The target is a KTSC domain-containing protein from Paenibacillus.

Target sequence: MKPNMLFIGSKQIDYVQYDEASGQLYIHYATGRTDAYCSVSPHWYERLLHSENRYDDVVQLTVRSRSESSDQRAVSVDRGSRSN

Starting nanobody, numbered sequentially along the chain: EVQLQASGGGLVQAGGSLRLSCAASGRTSNTLAFAWFRQAPGKEREFVTAIILNIGFPSYTDSVKGRFTISRDNAKNTVYLEMNSLKPEDTAVYYCATVNRPPAVTVQDQNDYEYWGQGTQVTVSS

Structure prediction before any mutation:
Amino acid sequence: MKPNMLFIGSKQIDYVQYDEASGQLYIHYATGRTDAYCSVSPHWYERLLHSENRYDDVVQLTVRSRSESSDQRAVSVDRGSRSN
Amino acid sequence: EVQLQASGGGLVQAGGSLRLSCAASGRTSNTLAFAWFRQAPGKEREFVTAIILNIGFPSYTDSVKGRFTISRDNAKNTVYLEMNSLKPEDTAVYYCATVNRPPAVTVQDQNDYEYWGQGTQVTVSS
Repeated sequence: MKPNMLFIGSKQIDYVQYDEASGQLYIHYATGRTDAYCSVSPHWYERLLHSENRYDDVVQLTVRSRSESSDQRAVSVDRGSRSN
Repeated sequence: EVQLQASGGGLVQAGGSLRLSCAASGRTSNTLAFAWFRQAPGKEREFVTAIILNIGFPSYTDSVKGRFTISRDNAKNTVYLEMNSLKPEDTAVYYCATVNRPPAVTVQDQNDYEYWGQGTQVTVSS
């Protein structure tokens, strides 16, 4: 039994897994691709459970999170990141 | 900083088996995933397998499903790749890689991995 698995049922996204302890959402695509998203709140996941269009809600999360990731990388580069 | 040491490569006949190891050291507490990529001569580096550490979830490229198994030593920051039923097409340098927890990651995308080992050669003779 895998806790917090939620079937999406679209042609593109098979299911998601949410780990409340870490705030991480894993998106399992029909192609076998897996994406991981951090800082996903339990409140967002609870709304997803009751959503009439879960696919759209997951896609909106991916767009928002990838925009935030790009902004974070740009800020890090400008401030002389220790990445190397 | 995270340092990765890949080992366990070698020469093996087709149908044989090898077990690769990837030992991580340094600041590993935020590691999201470990992955193995491979690069055959004259080819681009390609995804082989990964494991998401938090949930223990493995994924595999199609050509290795049923033959390769990724696993983790829970007591150590070490990941293994057990390779069975090896084929000459599996000949490559195998690299392990890790990524810490950024806002978003595609587990199969080598460009999303932050730290890389030096690689270990696997050669499968016919």

The structures and binding effects here are model predictions, so experiments might show something different.

Round 1 changes the binder's CDR3: Ala104 to Lys, Val105 to Arg and Thr106 to Asn. Applied together, these mutations are predicted to be highly detrimental to binding. The original residues run along a target strand: Ala104 rests against target Tyr37, Val105 forms a backbone hydrogen bond with target Ala36, and Thr106 touches target Arg33 and hydrogen-bonds to target Asp35. The variant cannot be placed reliably. Long, positive side chains may fit this stretch poorly, though no single mutation can be blamed. The starting design remains the template, our running best.

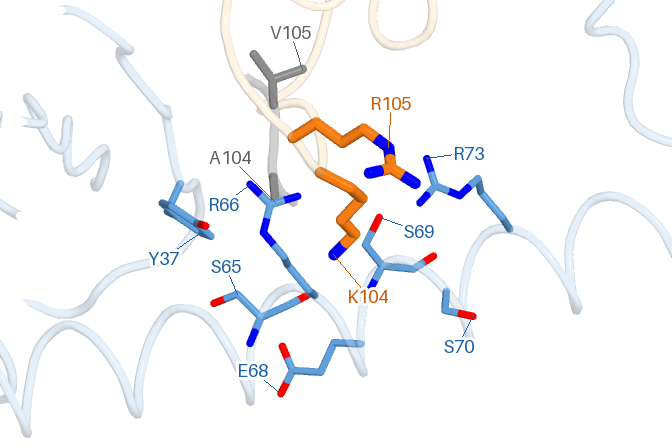
Ala104 to Lys and Val105 to Arg, overlaid on the template's pose near target Tyr37 and Arg66, with old side chains gray, new ones orange and target residues blue. In every panel, a dashed line is a polar contact in that particular model; some don't hold up in repeat predictions, and the text doesn't count them.

Round 2 combines Asn54 to Thr in CDR2 with Arg101 to Ile and Gln108 to Asn in CDR3. This variant's predicted engagement with the target fades sharply. In the template, Asn54 hydrogen-bonds to target Asp19 and Ser22, Arg101 lies against target Gln24, and Gln108 hydrogen-bonds to the backbone of target Gly32 and Thr34. Three separate patches change at once, and with no dependable pose we cannot tell which matters. We keep the template.

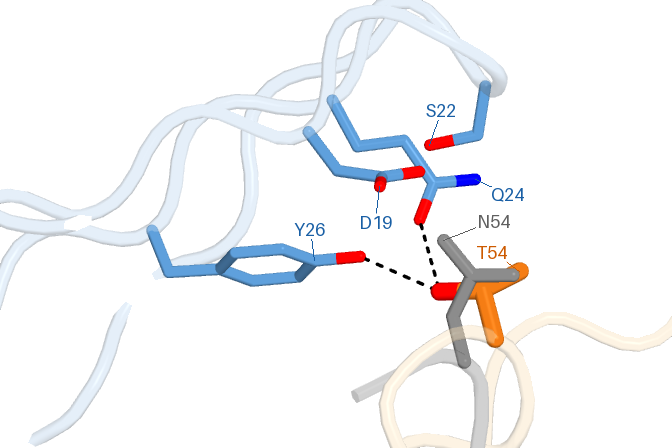
Asn54 to Thr beside target Asp19, Ser22, Gln24 and Tyr26.

Round 3 tries Ile52 to Leu in CDR2, with Arg101 to Lys and Val105 to Arg. Should the binder carry these, its affinity is expected to fall steeply, so none is kept. Ile52 normally leans on target Tyr26, but the variant's position is too uncertain to read new contacts. The first two mutations are conservative, while Arg105 also appeared in round 1, which makes it a suspect.

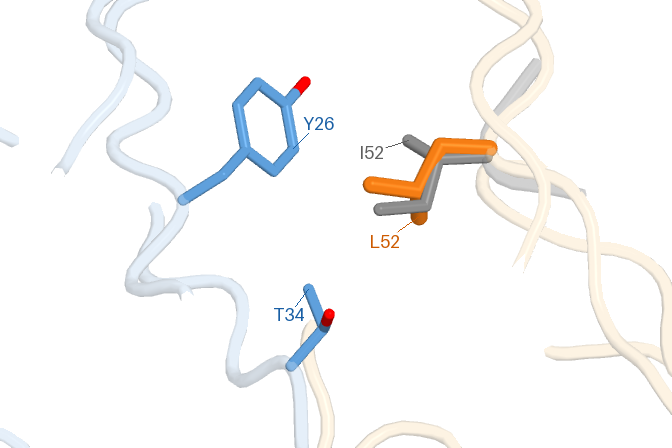
Ile52 to Leu, overlaid on the template's pose, with target Tyr26 and Thr34.

Round 4 makes one CDR3 mutation, Val107 to Leu. It leaves predicted binding about unchanged. Both residues form a backbone hydrogen bond with target Thr34 and press their side chains against it, so there seems to be room for a slightly larger aliphatic group. Elsewhere, gains and losses may cancel: for instance, binder Ile55 reaches target Pro3, while binder Arg101 leaves target Gln24. The template keeps Val107.

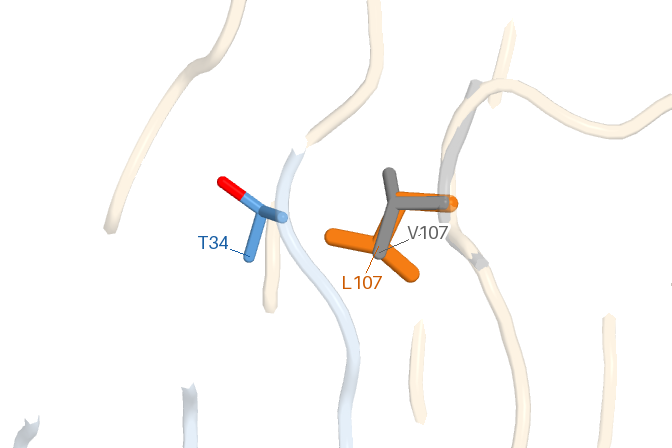
Val107 to Leu next to target Thr34.

Round 5 brings Asn54 to Leu, together with Pro102 to Ala and Glu114 to Thr in CDR3. Applied to this binder, the set is predicted to be highly beneficial. Leu54 gives up the hydrogen bonds to target Asp19 and Ser22 and rests against Asp19 instead. Exposed hydrogen bonds compete with water, so losing them may cost little.

Pro102 only grazed target Cys38, whereas Ala102 forms a backbone hydrogen bond with it, taking over from binder Pro103, which now nestles against that cysteine. Alanine has the backbone NH that proline lacks and allows a wider range of conformations, either of which could help. Binder Ala104 also gains contact with Arg66 on a target helix. Position 114 has no lasting target contact before or after. The credit cannot be divided, and all three mutations enter the new template.

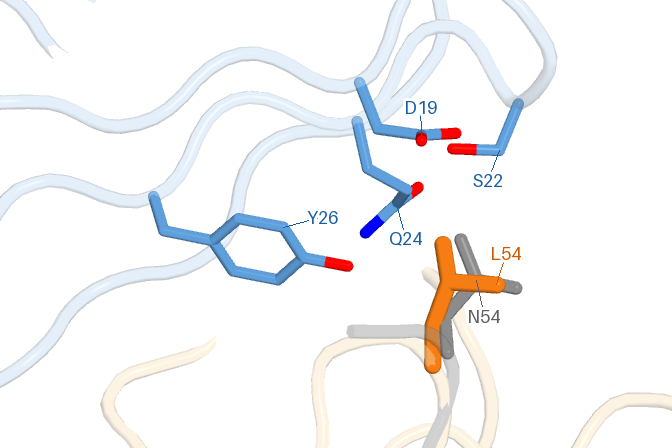
Asn54 to Leu among target Asp19, Ser22, Gln24 and Tyr26.

Round 6 tests Leu54 to Lys, Val105 to Leu and Val107 to Glu. Predicted engagement with the target drops a long way, and no trustworthy pose emerges. Both valines pair with the target strand, at Ala36 and Thr34, and their beta-branched shape favors an extended backbone. Replacing both may unsettle that pairing, though a charge in place of Leu54 could also contribute. The template stands.

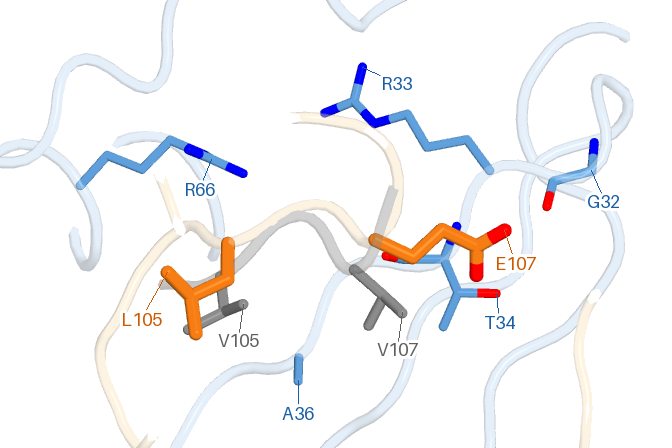
Val107 to Glu and Val105 to Leu, overlaid on the template's pose along target Arg33, Thr34 and Ala36.

Round 7 changes Phe57 to Asp in CDR2. With this mutation, the binder's affinity is expected to hold roughly steady. The phenyl ring lies against target His28, while the short aspartate only brushes target Tyr15, Gln17 and His28. We infer that the ring contributes little, so a visible contact need not be an important one. Phe57 stays.

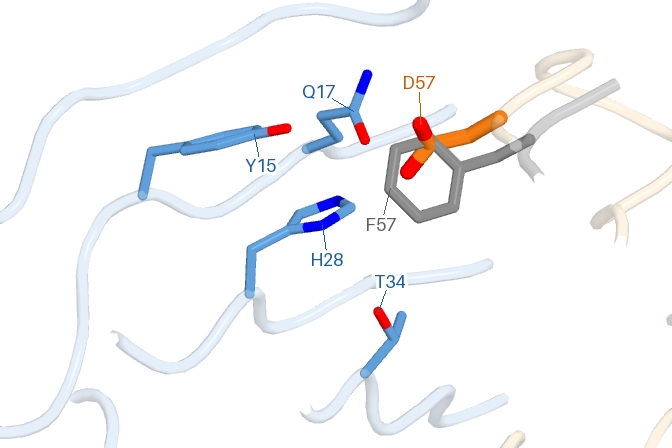
Phe57 to Asp near target Tyr15, Gln17 and His28.

Round 8 shortens Val107 to Ala. This greatly weakens predicted binding and is not kept. The backbone hydrogen bond with target Thr34 survives, but the side-chain contact disappears, and a new contact between binder Thr106 and target Asp35 does not compensate. Compare round 4: valine and leucine both cover Thr34, and alanine does not. Nonpolar bulk appears to matter here, perhaps also by shielding the backbone bond from water.

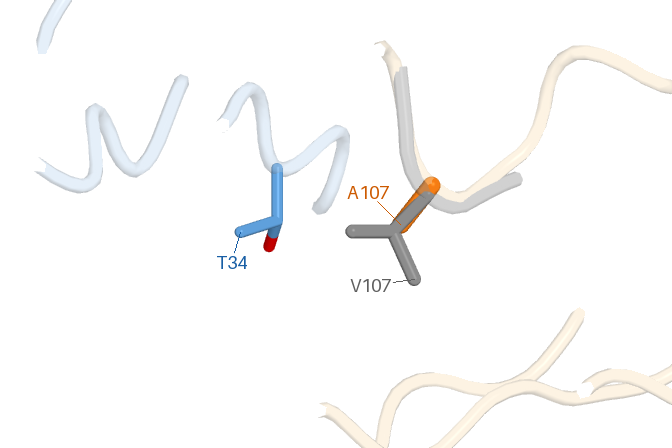
Val107 to Ala next to target Thr34.

Round 9 combines Leu54 to Thr, Arg101 to Ile and Ala102 to Gly. The combination is predicted to be about neutral for binding. Thr54 trades the contact with target Asp19 for a hydrogen bond to target Tyr26, Ile101 still meets target Gln24, and Gly102 retains the backbone bond to target Cys38. Each position keeps a partner, although a neutral total can hide opposing effects. The template is unchanged.

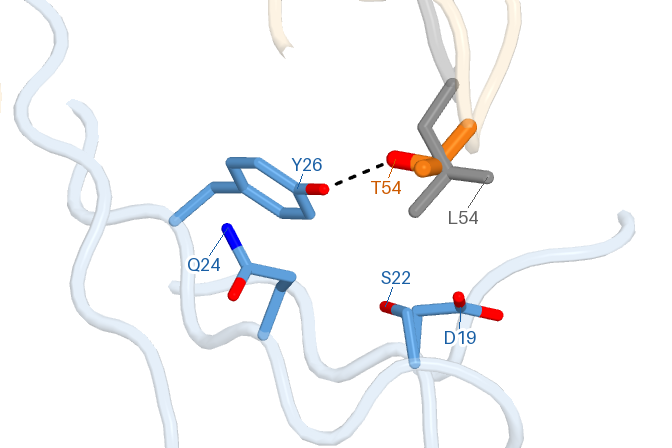
Leu54 to Thr with target Asp19, Ser22, Gln24 and Tyr26.

Round 10 alters CDR3 with Pro103 to Met, Val107 to Gln and Gln108 to Tyr. The variant's modelled engagement fades severely, and its placement is unreliable. In the template, these positions contact target Cys38, Thr34 and Arg33 respectively, spanning the paired segment. Plausible costs include losing proline's rigidity, making position 107 polar and removing the amide of Gln108. None is carried forward.

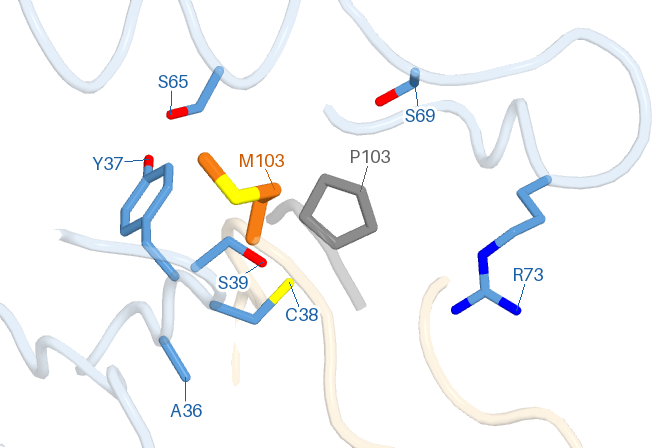
Pro103 to Met, overlaid on the template's pose near target Tyr37, Cys38 and Ser69.

Round 11 introduces Ile55 to Leu in CDR2, with Pro103 to Glu and Val107 to Trp. Should the binder carry them, its predicted affinity falls far below the template's. Ile55 ordinarily sits against target Tyr26. Tryptophan may exceed the room beside target Thr34, and glutamate puts a charge where proline met target Cys38, but without a credible pose these remain guesses. We retain the template.

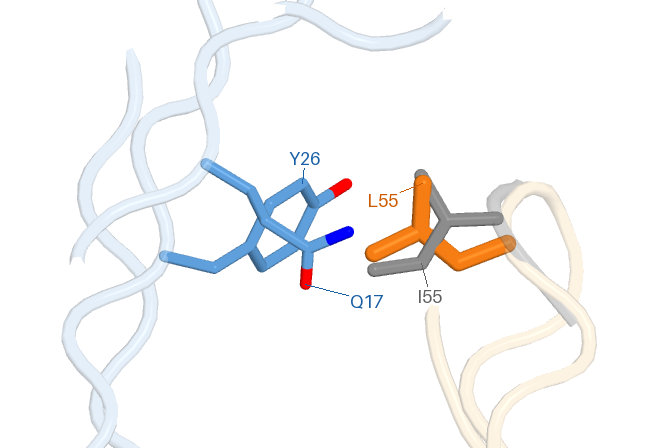
Ile55 to Leu, overlaid on the template's pose beside target Gln17 and Tyr26.

Round 12 tries Phe57 to Tyr, Ala102 to Thr and, also in CDR3, Asp112 to Gln. Together they weaken predicted binding drastically and are discarded. The variant finds no well-defined position on the target. Position 57, by target His28, has already tolerated a bigger change, so a branched residue at 102 may be disturbing the backbone bond to target Cys38. Asp112 has no persistent target contact, but it could influence the loop's shape.

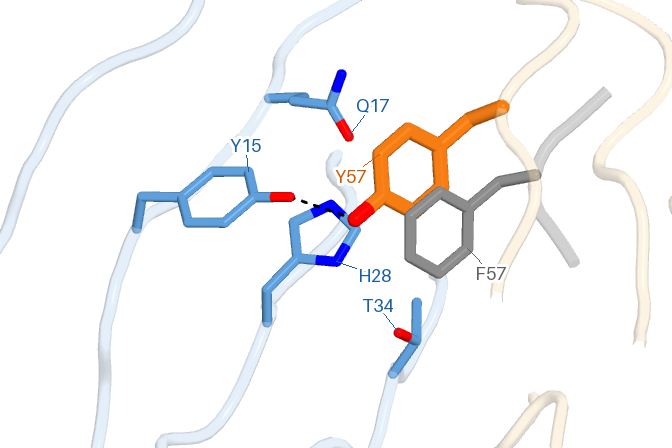
Phe57 to Tyr near target Tyr15, Gln17, His28 and Thr34.

Round 13 tests Arg101 to Ile alone. This mutation is predicted to be beneficial for binding. Arginine touched target Gln24, and isoleucine keeps that contact while adding target Cys38. A compact hydrophobic side chain seems to fit between them better than a long, charged one. In hindsight, the accompanying mutations in rounds 2 and 9 probably masked this benefit. Ile101 joins the template.

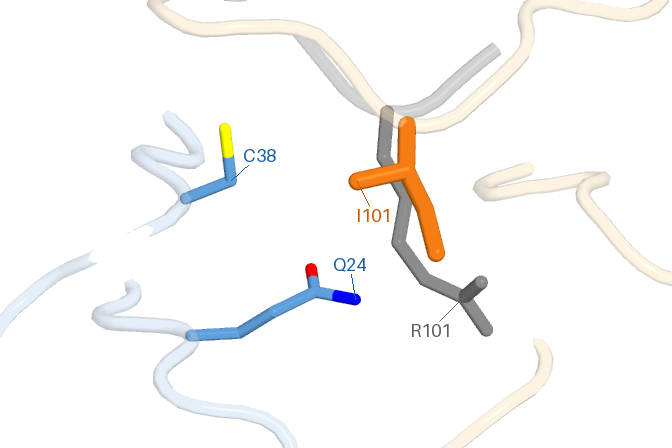
Arg101 to Ile with target Gln24 and Cys38.

Round 14 makes Ile55 to Pro, Ala104 to Asn and Thr106 to Trp. The variant's expected engagement declines dramatically, with no reliable pose. In the current template, Ile55 touches target Pro3 and Tyr26, Ala104 fits against target Tyr37 and Arg66, and Thr106 hydrogen-bonds to target Asp35 and Arg66. Tryptophan cannot reproduce the bonding of threonine's small hydroxyl, and proline may distort CDR2. The template stays.

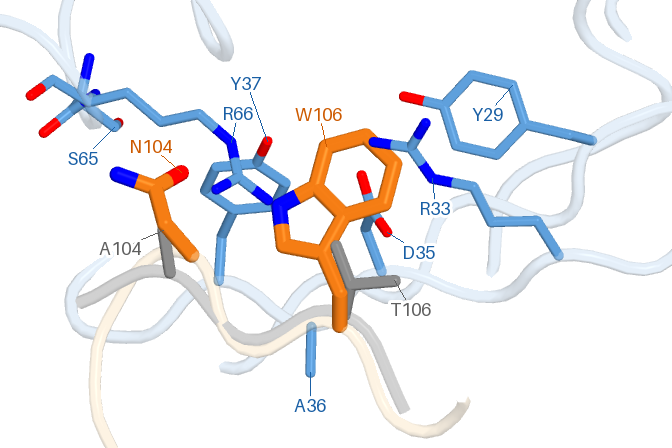
Thr106 to Trp and Ala104 to Asn, overlaid on the template's pose near target Arg33, Asp35, Tyr37 and Arg66.

Round 15 changes Thr31 to Ile in CDR1. With it, affinity is predicted to stay about level. Neither residue makes sustained contact with the target, so the added hydrophobic surface apparently has nothing to work against. We keep Thr31.

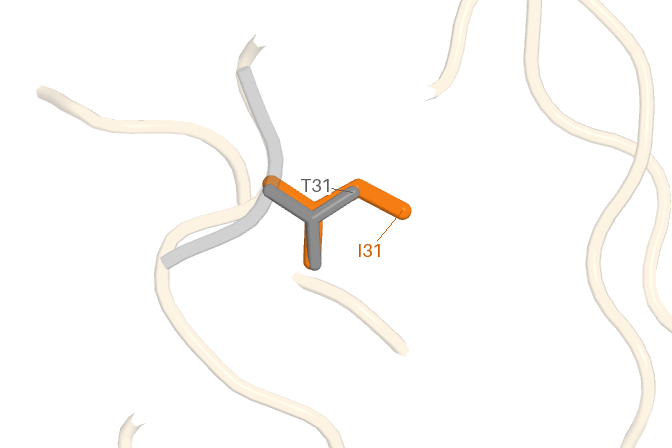
Thr31 to Ile, with no target residue near enough to be shown.

Round 16 combines Leu54 to Phe, Pro103 to Leu and Val105 to Ala. These weaken modelled binding substantially. Phe54 lies against target Ser22, leaving target Asp19 to binder Ile55. Leu103 forms a backbone bond with target Cys38, but its side chain moves to target Glu68 and Ser69. Ala105 preserves the backbone bond with target Ala36. Poorer side-chain fit may play a part, yet the contacts do not explain so large a loss. The template is retained.

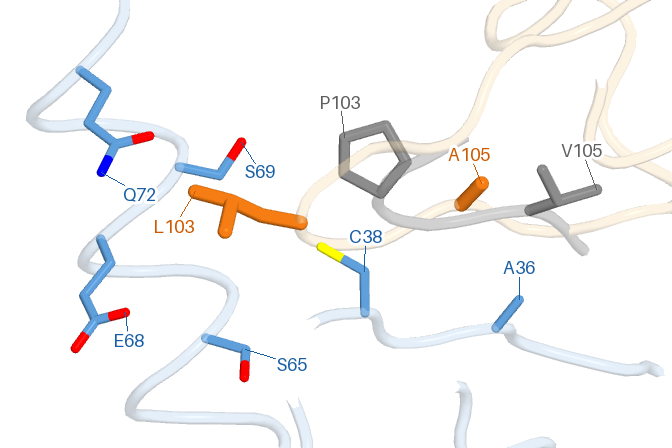
Pro103 to Leu and Val105 to Ala near target Ala36, Cys38, Glu68 and Ser69.

Round 17 tries Pro103 to Tyr, Ala104 to Phe and Gln108 to Asn. Applied to this binder, they are predicted to be detrimental. Tyr103 stays against target Cys38, adds a backbone bond to it and reaches target Val75. Phe104 keeps target Tyr37 but exchanges target Arg66 for Asp35, while Asn108 preserves glutamine's contacts. The binder shifts, and its Thr106 loses the hydrogen bond to target Arg66. The two rings may be too bulky for the original seating, and the variant is set aside.

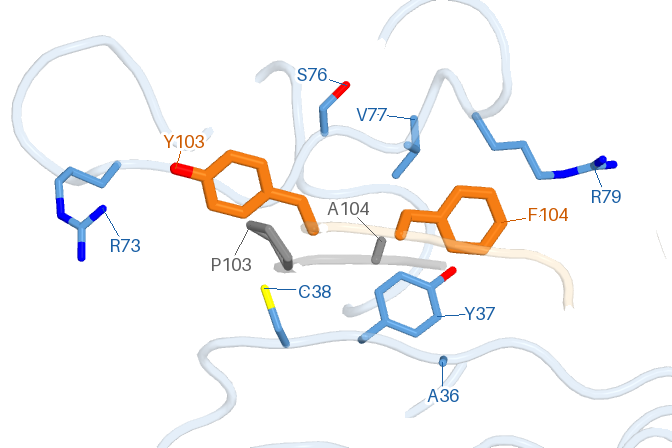
Pro103 to Tyr and Ala104 to Phe near target Ala36, Tyr37 and Cys38.

The best design overall is the round 13 template, carrying Asn54 to Leu, Arg101 to Ile, Pro102 to Ala and Glu114 to Thr. It is predicted to bind far better than the start, through a confidently modelled interface.

Final sequence: EVQLQASGGGLVQAGGSLRLSCAASGRTSNTLAFAWFRQAPGKEREFVTAIILLIGFPSYTDSVKGRFTISRDNAKNTVYLEMNSLKPEDTAVYYCATVNIAPAVTVQDQNDYTYWGQGTQVTVSS

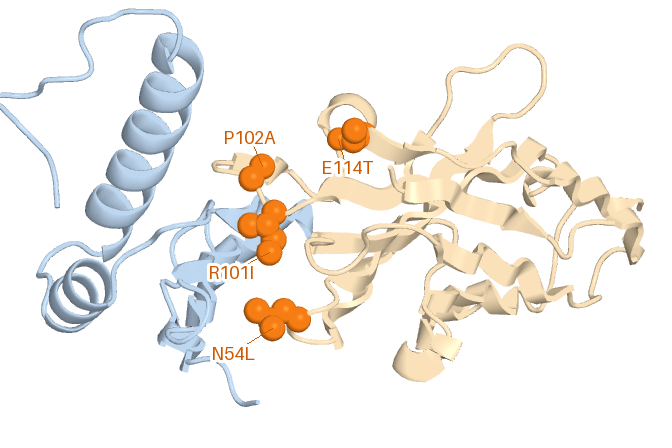
The final complex, with the target pale blue, the binder pale orange and the side chains that differ from the start as orange spheres.

For this target, the predictions favor a CDR3 that lies along the strand from Gly32 to Tyr37, with binder Val105 and Val107 pairing through their backbones and Gln108 bonding at one end. The clearest side-chain preferences are a medium aliphatic residue at binder position 107, valine or leucine, to cover target Thr34, and isoleucine over arginine at 101, against target Gln24 and Cys38. With less certainty, since they were changed only in groups, the favored binder residues are alanine or glycine at 102, proline at 103, alanine at 104, valine at 105, and threonine at 106 to bond with target Asp35 and Arg66.

The other loops supply mostly nonpolar contacts: binder Leu32 on target Ala36, Ile52 and Ile55 on target Tyr26, and Leu54 on target Asp19. Binder positions 31 and 57 look tolerant. The predictions argue against trimming position 107 to alanine and, more tentatively, against crowding positions 103 to 107 with aromatic or charged side chains.